The target was Elongin-A.

Target sequence: MLGRKRKAPALVDLCVNVAIRNVMFLADVGETDLNLLDRILPHCTVDQLMHVEKSTVGRDLSPVTDKLWKRFFEQQFGQTSTLKAVEKMNQGKVWFKWIQLYEAKLKVVAEKENEAVARLKQLYKKEDDRMFLYNLIYVMA

Starting minibinder sequence: REFDPDDTEEEKAEKRAIIASIMAQAAGLPPEVQRGIREMGIEAAKYLPVEAFREFLFLVLLELKNIPRMLPELMEVAKKQAAKFAEERRRRQ

Folding the sequences together gives this model.
């Protein structure tokens, strides 16, 4: 079986570079070949990749994006949380996409932060202490 | 209108089908963008093998659906590559 040579691969490569330079504008990626998306989408930020995922209707991008979401999960929440999630999925024989895990972890972390804020408010019961806490929370926001 | 001289009839039919599919998906874009996509497809069909041709046109559609104002840059890239291919073909004759 003879392989085909690409006569003008430079054109596709040049257009891929145009897409990469403009990755912040991507939304619905339509029926673009996954091998091209595999070259383009790694250049997205978390917010840009989320926008692509939410804007692309009727198509599962996870064959290309799942590894990127695992990387973003690890970057945001650390290696320990990533390995624990892998271990739990393996032990429970339950599989989730990493975008699902990323969004779920964001929600859990935000809820723990809200609980910590509530606990701090309880510790600072006097009005002066509450004003300090309010200002600290404002500065940290 | 011409295809790559090395294309089989099956390959020509496949390129026509790719153009038709791309233009159907481009139907909501401004008319000048649609004409630009078609022009780039007709020109690229003369020298790109079917696999690269599909990749090119879907990539052009991706970019122009999201960033229509990139049409001049994409057309210039395509024009320069077509000229390089035409020059290479003349040297082989």
């Amino acid at each position: 079986m003879l392989g085909r040579k690409r006569k003008a691969p430079a054109l596709v490569d040049l257009c891929v570079n145009v897409a990469i330079r403009n990755v912040m504008f991507l939304a619905d990626v339509g029926e673009t070949d996954l091998n091209l998306l595999d070259r383009i989408l790694p250049h997205c930020t978390v917010d840009q990749l989320m926008h692509v995922e939410k804007s692309t209707v009727g198509r599962d991008l996870s064959p290309v994006t799942d590894k990127l979401w695992k990387r973003f999960f690890e970057q945001q929440f650390g290696q320990t949380s990533t390995l624990k999630a892998v271990e739990k999925m393996n032990q429970g024989k339950v599989w989730f996409k990493w975008i699902q895990l990323y969004e779920a972890k964001l929600k859990v972390v935000a809820e723990k932060e809200n609980e910590a804020v509530a606990r701090l408010k309880q510790l600072y019961k006097k009005e002066d202490d509450r004003m300090f806490l309010y200002n600290l929370i404002y500065v940290m926001a | 209108r011409e295809f790559d001289p090395d294309d089989t009839e099956e390959e020509k039919a496949e390129k026509r089908a790719i153009i038709a599919s791309i233009m159907a998906q481009a139907a909501g874009l401004p008319p000048e963008v649609q004409r630009g996509i078609r022009e780039m497809g007709i020109e690229a069909a003369k020298y790109l093998p079917v696999e690269a041709f599909r990749e090119f046109l879907f990539l052009v559609l991706l970019e122009l659906k999201n960033i229509p104002r990139m049409l001049p840059e994409l057309m210039e890239v395509a024009k320069k590559q077509a000229a390089k291919f035409a020059e290479e073909r003349r040297r082989r004759q």

All structures and effects on binding described here were computed, and none was measured.

## Trial 1: Phe58Pro/Gln81Met

In the starting binder, the first working design, Phe58 of helix 3 lay against target Glu31, and Gln81 of helix 4 against target Leu11 and Leu14. Under Phe58Pro/Gln81Met, predicted binding was worse. No reliable complex was obtained. Proline lacks the backbone hydrogen that a helix needs and may have distorted helix 3, although the effects of the two mutations could not be separated.

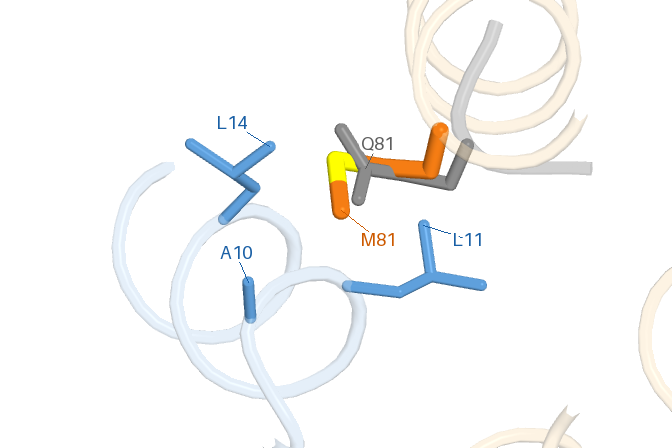
Gln81Met, with the old side chain in gray, the new one in orange, and target Ala10, Leu11 and Leu14 in blue. Dashes in these pictures mark polar contacts in a single prediction; the text follows the consensus of the predictions, so the two can differ.

## Trial 2: Gln81Ile

Binder Gln81, resting on target Leu11 and Leu14, was next mutated alone. With Gln81Ile, the binder was predicted to bind far less readily and could not be placed with confidence. Although isoleucine is hydrophobic like those leucines, it branches close to the backbone and may have fitted less well than the flexible glutamine.

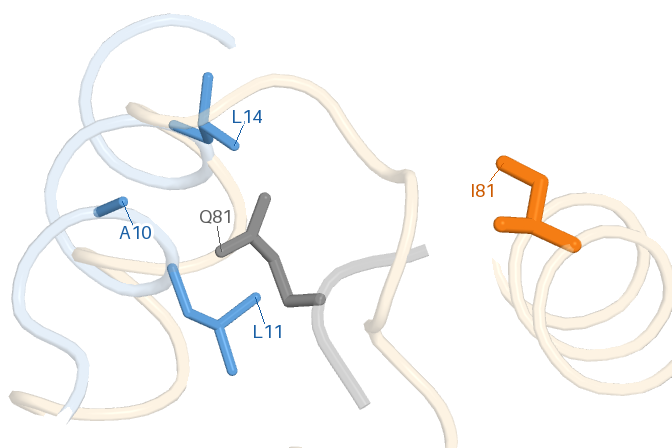
Gln81Ile superimposed on the earlier design's pose, beside target Ala10, Leu11 and Leu14.

## Trial 3: Asn66Ser/Arg69Leu

Asn66, in binder helix 3, contacted target Leu26 and hydrogen-bonded to the backbone of target Ala27 and Asp28, while Arg69 in helix 4 grazed target Phe25. Asn66Ser/Arg69Leu greatly reduced the computed affinity, leaving the bound arrangement uncertain. Serine may have been too short to reach the target loop, though Leu69 could also have contributed.

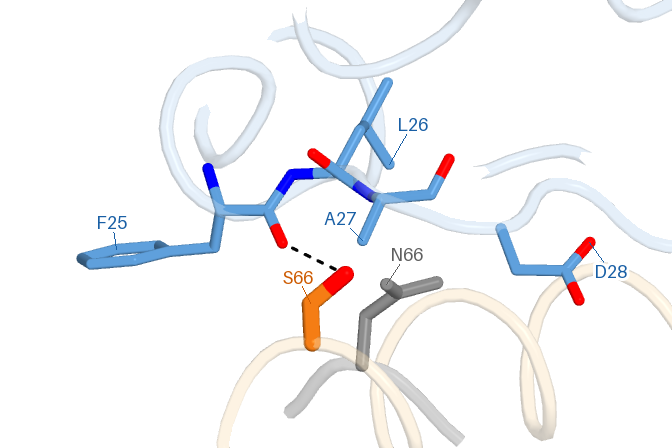
Asn66Ser beside the target loop from Phe25 to Asp28.

## Trial 4: Met70Leu

Met70, in binder helix 4, made only glancing contact with target Val18 and Asn22. After Met70Leu, the complex was expected to form far more readily. Leucine settled against both residues; elsewhere, binder Phe58 gained a backbone hydrogen bond to target Thr32, and binder Leu59 reached target Leu36. The branched, less flexible side chain probably filled the space beside the target helix more snugly. Met70Leu was carried into the working design.

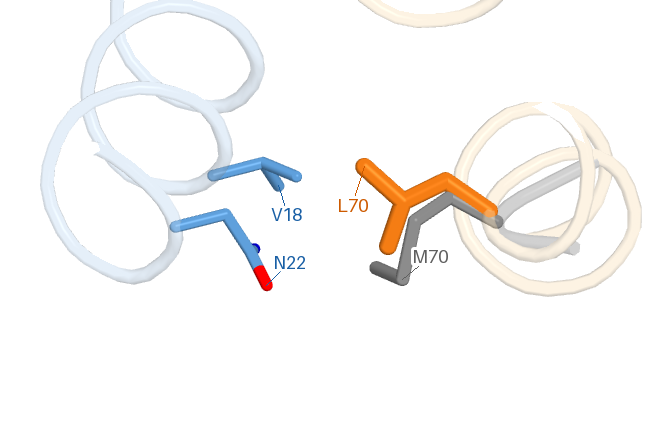
Met70Leu opposite target Val18 and Asn22.

## Trial 5: Glu51Val/Glu73Val

Glu51 in binder helix 3 had no persistent target contact, whereas Glu73 in helix 4 lay against target Val18 and formed a salt bridge with target Arg21. Under Glu51Val/Glu73Val, modelled binding was far worse, and no dependable complex emerged. Valine cannot pair with the positive charge of arginine, making loss of the salt bridge a plausible cause.

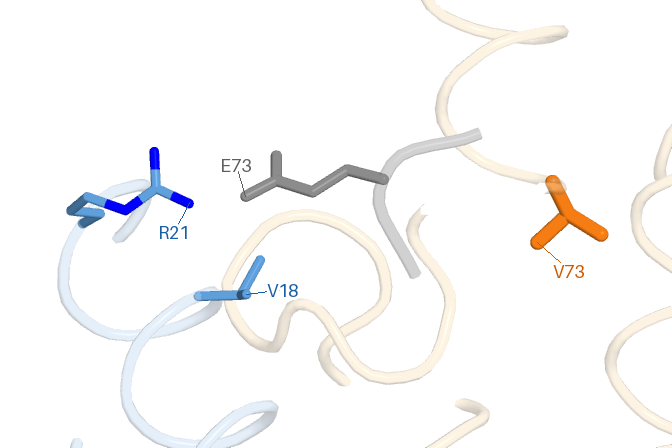
Glu73Val overlaid on the earlier design's pose, with target Val18 and Arg21.

## Trial 6: Asn66Glu/Gln81Met

Binder Asn66 held the target loop from Leu26 to Asp28, and binder Gln81 met target Leu11 and Leu14. Carrying Asn66Glu/Gln81Met, the binder was predicted to bind much less readily. It shifted on the target, and Glu66 merely brushed target Phe25 and Ala27. The hydrogen bonds of position 66 disappeared, as did that from binder Phe58 to target Thr32. Since Met81 kept the leucine contacts and added target Ala10, the glutamate seemed the likelier cause.

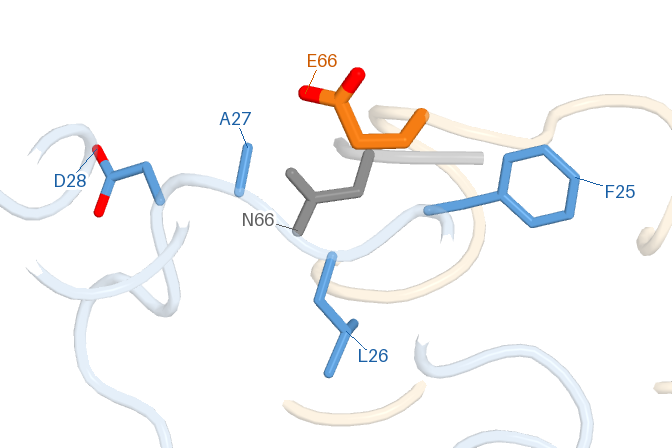
Asn66Glu with target Phe25, Leu26, Ala27 and Asp28.

## Trial 7: Leu48Tyr/Leu74Tyr

Leu48, in a binder loop, lightly touched target Leu11, and Leu74 in helix 4 rested on target Val18. Leu48Tyr/Leu74Tyr was computed to be an affinity-reducing change. Tyr48 engaged target Leu11 and Tyr74 added target Cys15, but binder Phe58, Glu63 and Asn66 lost their contacts with target Thr32, Val18 and Leu26, respectively. The bulky rings may have pushed helix 3 out of its close fit.

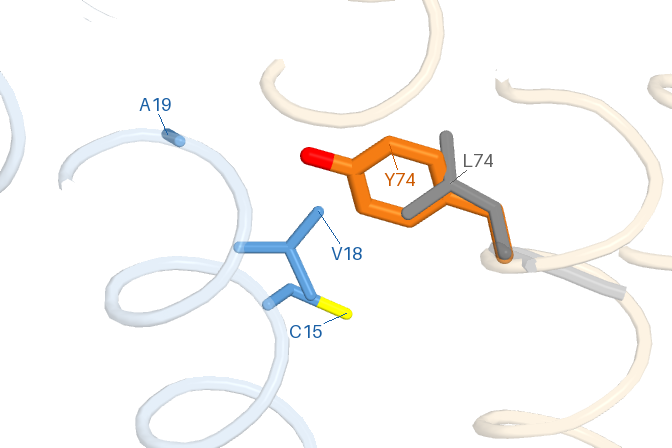
Leu74Tyr facing target Cys15, Val18 and Ala19.

## Trial 8: Glu55Met/Arg69Phe

Glu55 in binder helix 3 contacted target Val12, Leu36 and the like-charged Asp33, and hydrogen-bonded to target Asn35; binder Arg69 skimmed target Phe25. After Glu55Met/Arg69Phe, the complex was expected to form about as readily as before. Met55 retained only target Asp33 and Leu36, while Phe69 lay against target Phe25. Reduced repulsion and new aromatic packing may have offset the lost contacts. Neither mutation was kept.

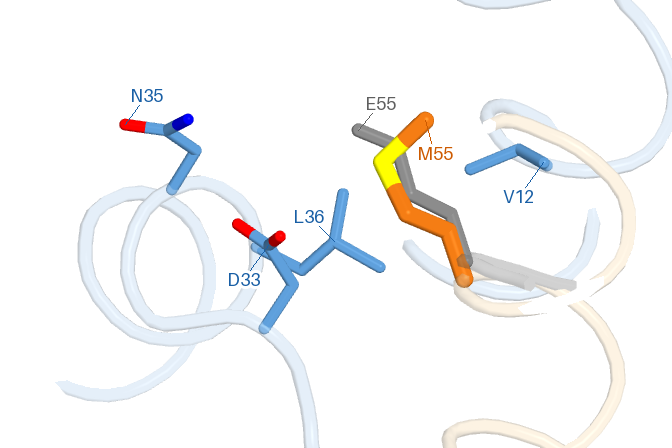
Glu55Met among target Val12, Asp33, Asn35 and Leu36.

## Trial 9: Glu55Tyr/Asn66Lys

This trial replaced binder Glu55, hydrogen-bonded to target Asn35, and binder Asn66, hydrogen-bonded to the target backbone at Ala27 and Asp28. Under Glu55Tyr/Asn66Lys, predicted binding was much worse. The binder's position was too uncertain for contacts to be assigned. Lysine probably could not reproduce the geometry of the short asparagine amide, and the tyrosine ring may have added crowding.

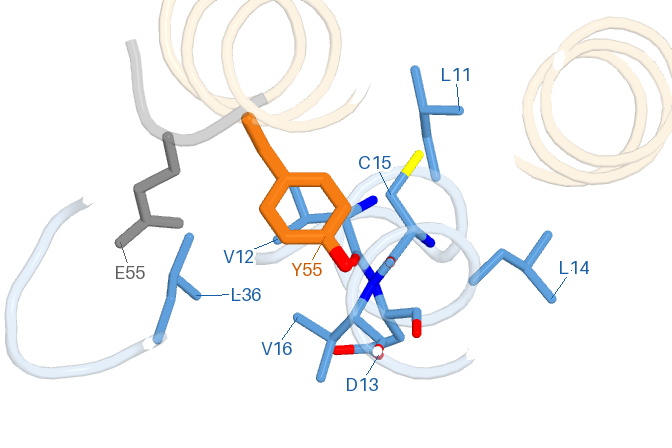
Glu55Tyr superimposed on the earlier design's pose, near target Leu11 to Val16 and Leu36.

## Trial 10: Leu59Asp/Ile67Phe

Leu59 in binder helix 3 sat against target Cys15, Val16 and Leu36, and Ile67 in the following loop against target Asn22 and Phe25. With Leu59Asp/Ile67Phe, the binder was predicted to bind far less readily and had no well-defined placement. Burying a charged aspartate in a nonpolar patch is costly and was the probable reason, although it was not tested alone.

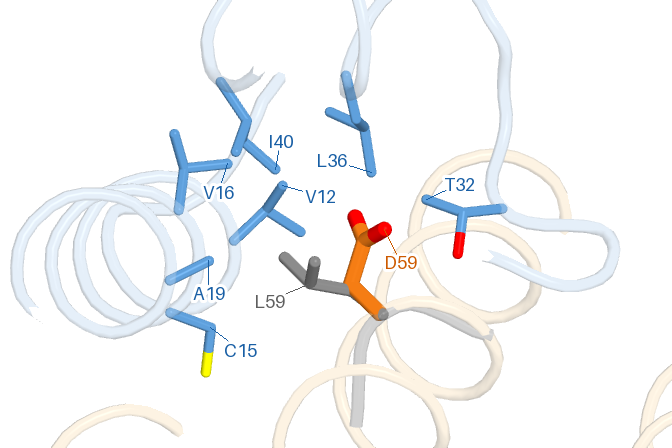
Leu59Asp overlaid on the earlier design's pose, amid target residues including Cys15, Val16 and Leu36.

## Trial 11: Leu48Phe/Ala78Val

Binder Leu48 and Ala78, the latter in helix 4, each just reached target Leu11. Leu48Phe/Ala78Val sharply reduced the modelled affinity. Phe48 made fuller contact with that leucine, Val78 still only grazed it, and binder Glu88 gained a salt bridge to target Lys7. However, binder Phe58 lost its hydrogen bond to target Thr32, and binder Asn66 its packing against target Ala27. These mixed changes did not readily explain so large an effect.

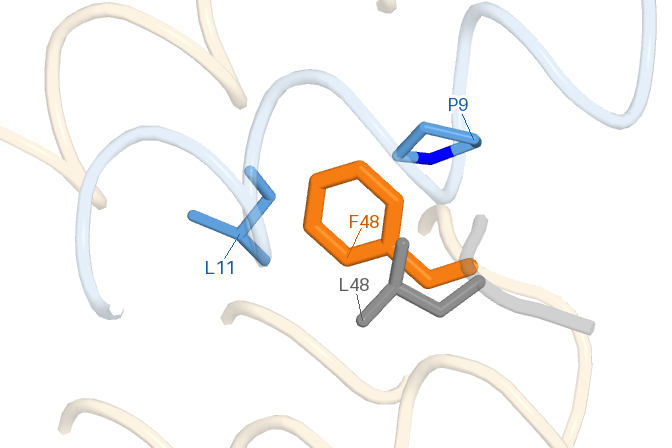
Leu48Phe beside target Pro9 and Leu11.

## Trial 12: Ile67His

Binder Ile67 lay against target Asn22 and Phe25. After Ile67His, the complex was predicted to form about as readily as that of the working design. Histidine kept only the Phe25 contact, and the hydrogen bond between binder Phe58 and target Thr32 was lost. The imidazole ring apparently served as an adequate partner for the phenylalanine, but the mutation was not retained.

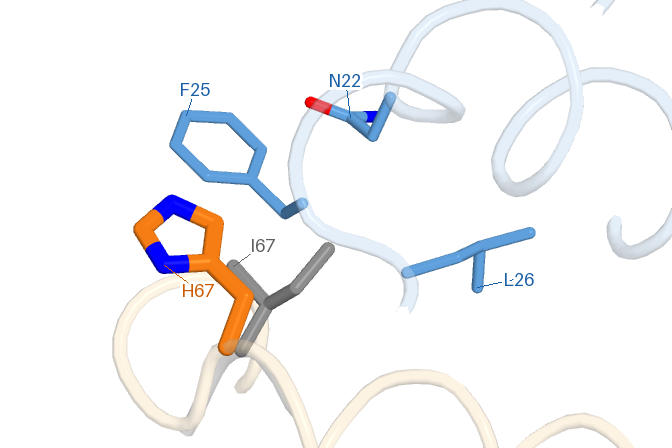
Ile67His with target Asn22, Phe25 and Leu26.

## Trial 13: Phe58Gln/Val77Ile

Binder Phe58 rested on target Glu31 and made a backbone hydrogen bond to target Thr32, while Val77 in helix 4 contacted target Leu14. Under Phe58Gln/Val77Ile, computed binding was better. Gln58 lay against target Asp33, hydrogen-bonding to both its side chain and its backbone, and Ile77 stayed on target Leu14. The charge of binder Glu55 was no longer close to that aspartate, although binder Leu62 and Asn66 lost packing against target Thr32 and Ala27, respectively. A neutral amide plausibly suited this acidic loop, but the larger isoleucine may also have helped. Both mutations joined Met70Leu in the working design.

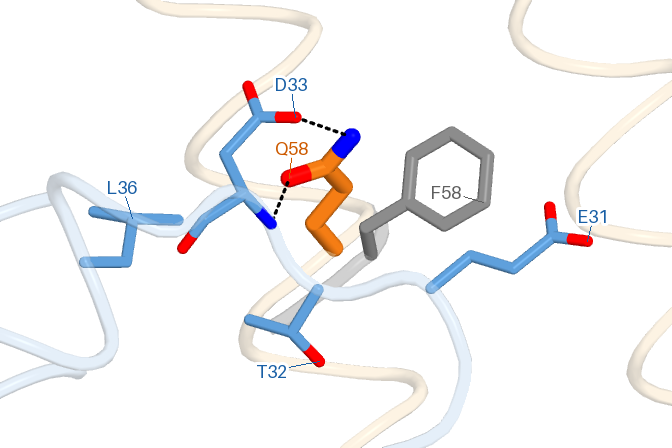
Phe58Gln beside target Glu31, Thr32, Asp33 and Leu36.

## Trial 14: Leu59Phe

Binder Leu59 occupied the patch formed by target Cys15, Val16 and Leu36. With Leu59Phe, the binder was expected to bind much less readily. The ring met target Cys15, Val18 and Ala19 instead; binder Glu63 and Leu70 both lost target Val18, and binder Glu55 lost target Leu36. The site thus appeared to require the size and shape of leucine as well as its nonpolar character.

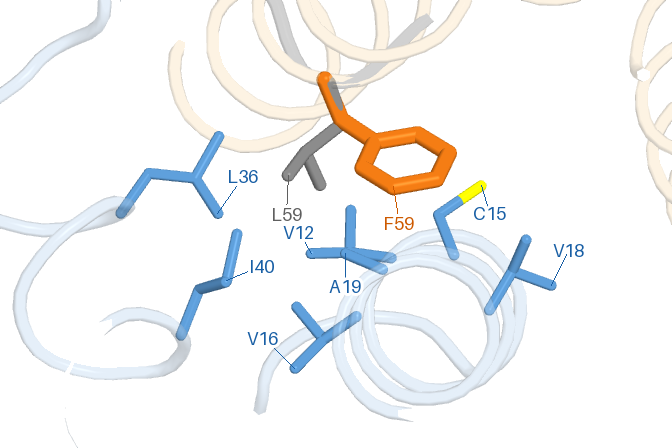
Leu59Phe among target residues including Cys15, Val16, Val18, Ala19 and Leu36.

## Trial 15: Glu51Pro/Leu62Phe

In binder helix 3, Glu51 had no stable partner, and Leu62 touched target Leu26 and Val29. Glu51Pro/Leu62Phe was predicted to reduce affinity. Pro51 remained unengaged, while Phe62 added target Asp28 and Thr32. However, binder Gln58 lost its hydrogen bond to the side chain of target Asp33, binder Glu55 again approached that like charge, and binder Leu48 left target Pro9. Either the larger ring or the proline could have disturbed the seating of the helix.

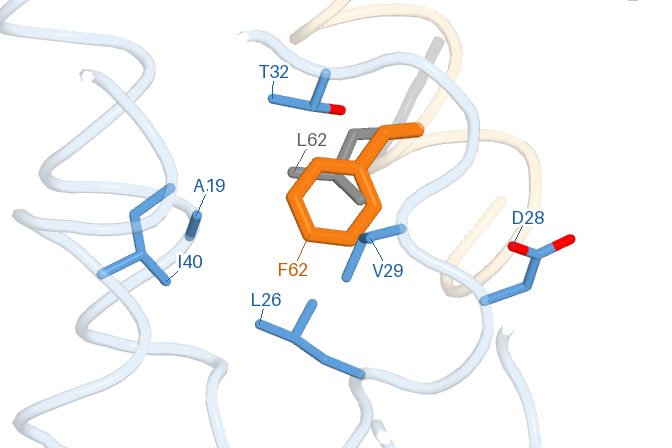
Leu62Phe with target residues including Leu26, Asp28, Val29 and Thr32.

## Trial 16: Leu59Gln/Leu70Gly

Binder Leu59 contacted target Cys15, Val16 and Leu36, and binder Leu70 covered target Val18 and Asn22. After Leu59Gln/Leu70Gly, the complex was expected to form far less readily, and it could not be modelled reliably. Both mutations were plausibly harmful: glutamine brought a polar group to a nonpolar patch, and glycine removed a packing side chain while making the helix more flexible.

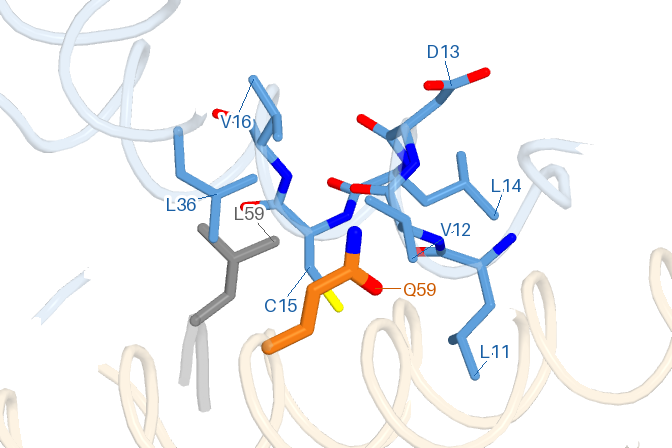
Leu59Gln superimposed on the earlier design's pose, near target Leu11 to Val16 and Leu36.

## Trial 17: Asp7Glu

Asp7, in a loop near the binder's amino terminus, made marginal contact with target Arg4. Under Asp7Glu, predicted binding was essentially unaffected. Glu7 had no lasting target contact, and binder Leu48 lost target Pro9. A charge-preserving mutation at the periphery probably mattered little, and the working design kept its aspartate.

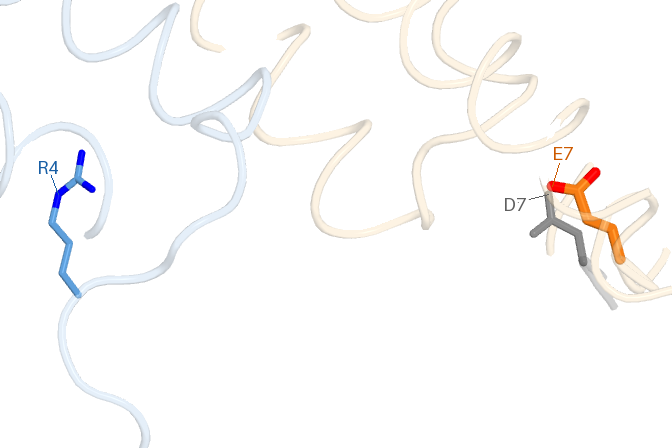
Asp7Glu near target Arg4.

## Trial 18: Asn66Asp

Binder Asn66 lay against target Leu26 and hydrogen-bonded to the backbone of target Ala27 and Asp28. With Asn66Asp alone, the binder was predicted to bind far less readily. Asp66 held no steady contact and the binder moved, separating its Leu48 from target Pro9 and its Glu63 and Leu70 from target Val18. Aspartate matches asparagine in size but is charged and cannot donate side-chain hydrogen bonds. Together with the serine, glutamate and lysine variants, this suggested a need for a precisely placed neutral amide.

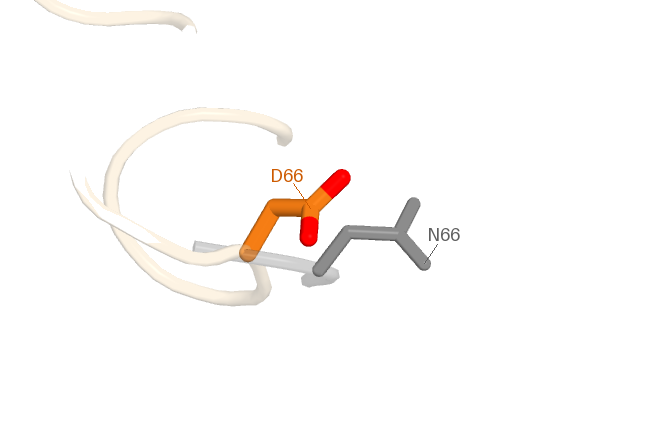
Asn66Asp with the old binder overlaid on the new pose and no target residue near enough to be drawn.

## Trial 19: Glu51Val

Binder Glu51 made no consistent contact with the target. Glu51Val was computed to be roughly affinity-neutral and was not adopted. Valine likewise found no partner, although binder Gln58 lost its hydrogen bond to the side chain of target Asp33. This tolerance pointed to Glu73Val as the main liability in trial 5, with the caveat that the working design had since changed.

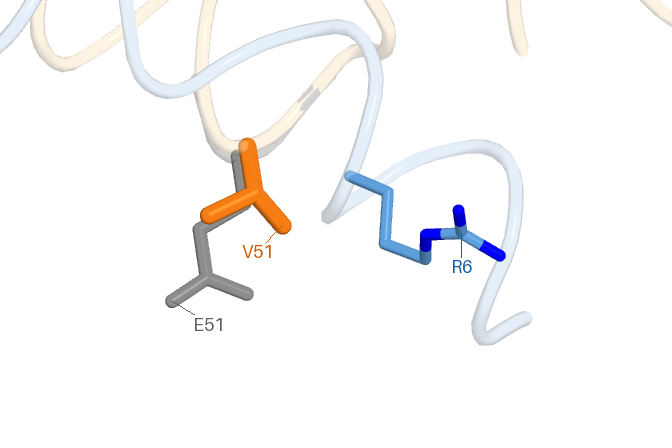
Glu51Val shown with target Arg6.

## The final design and the target's preferences

The best design overall was Phe58Gln/Met70Leu/Val77Ile. It was predicted to bind far better than the starting binder, and its interface was modelled with confidence.

Final sequence: REFDPDDTEEEKAEKRAIIASIMAQAAGLPPEVQRGIREMGIEAAKYLPVEAFREFLQLVLLELKNIPRLLPELMEIAKKQAAKFAEERRRRQ

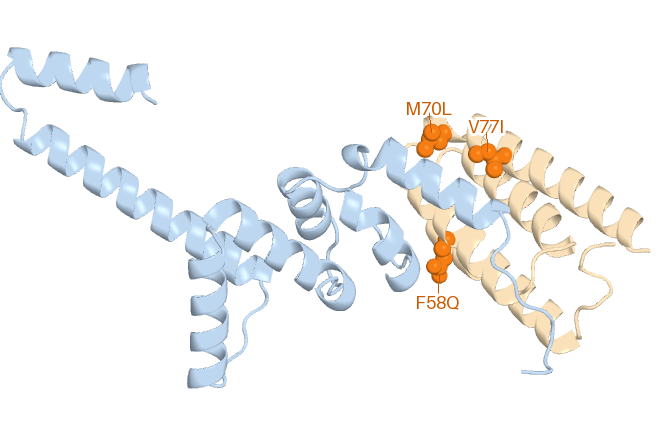
The final complex, with the target in pale blue, the binder in pale orange and the side chains of Phe58Gln/Met70Leu/Val77Ile as orange spheres.

The predictions favored a closely fitted, largely nonpolar face on binder helices 3 and 4. Leucine was preferred at position 59, against target Cys15, Val16 and Leu36, and at position 70, against target Val18 and Asn22. Around them, binder Phe56, Glu63, Leu74, Ile77 and Gln81 covered the target helix from Leu11 to Ala19, while binder Leu62 met target Leu26 and Val29.

Along the target's acidic loop, the predictions favored neutral amides: asparagine at binder position 66 for the backbone of Ala27 and Asp28, and glutamine at 58 for Asp33, although the latter was tested only with Ile77. A negative charge at binder position 73, opposite target Arg21, also appeared valuable. Binder positions 7, 51 and 67 tolerated glutamate, valine and histidine, respectively, and Glu55Met/Arg69Phe was tolerated as a pair.

The predictions disfavored every variant that replaced binder Leu59, Asn66 or Gln81. Variants with proline in helix 3 or aromatic rings at binder positions 48, 62 or 74 also fared worse, though these mutations were tested only in pairs. Larger side chains often gained local contacts while others were lost elsewhere, so predicted binding seemed to depend more on preserving the fit of the whole interface than on enlarging any one part of it.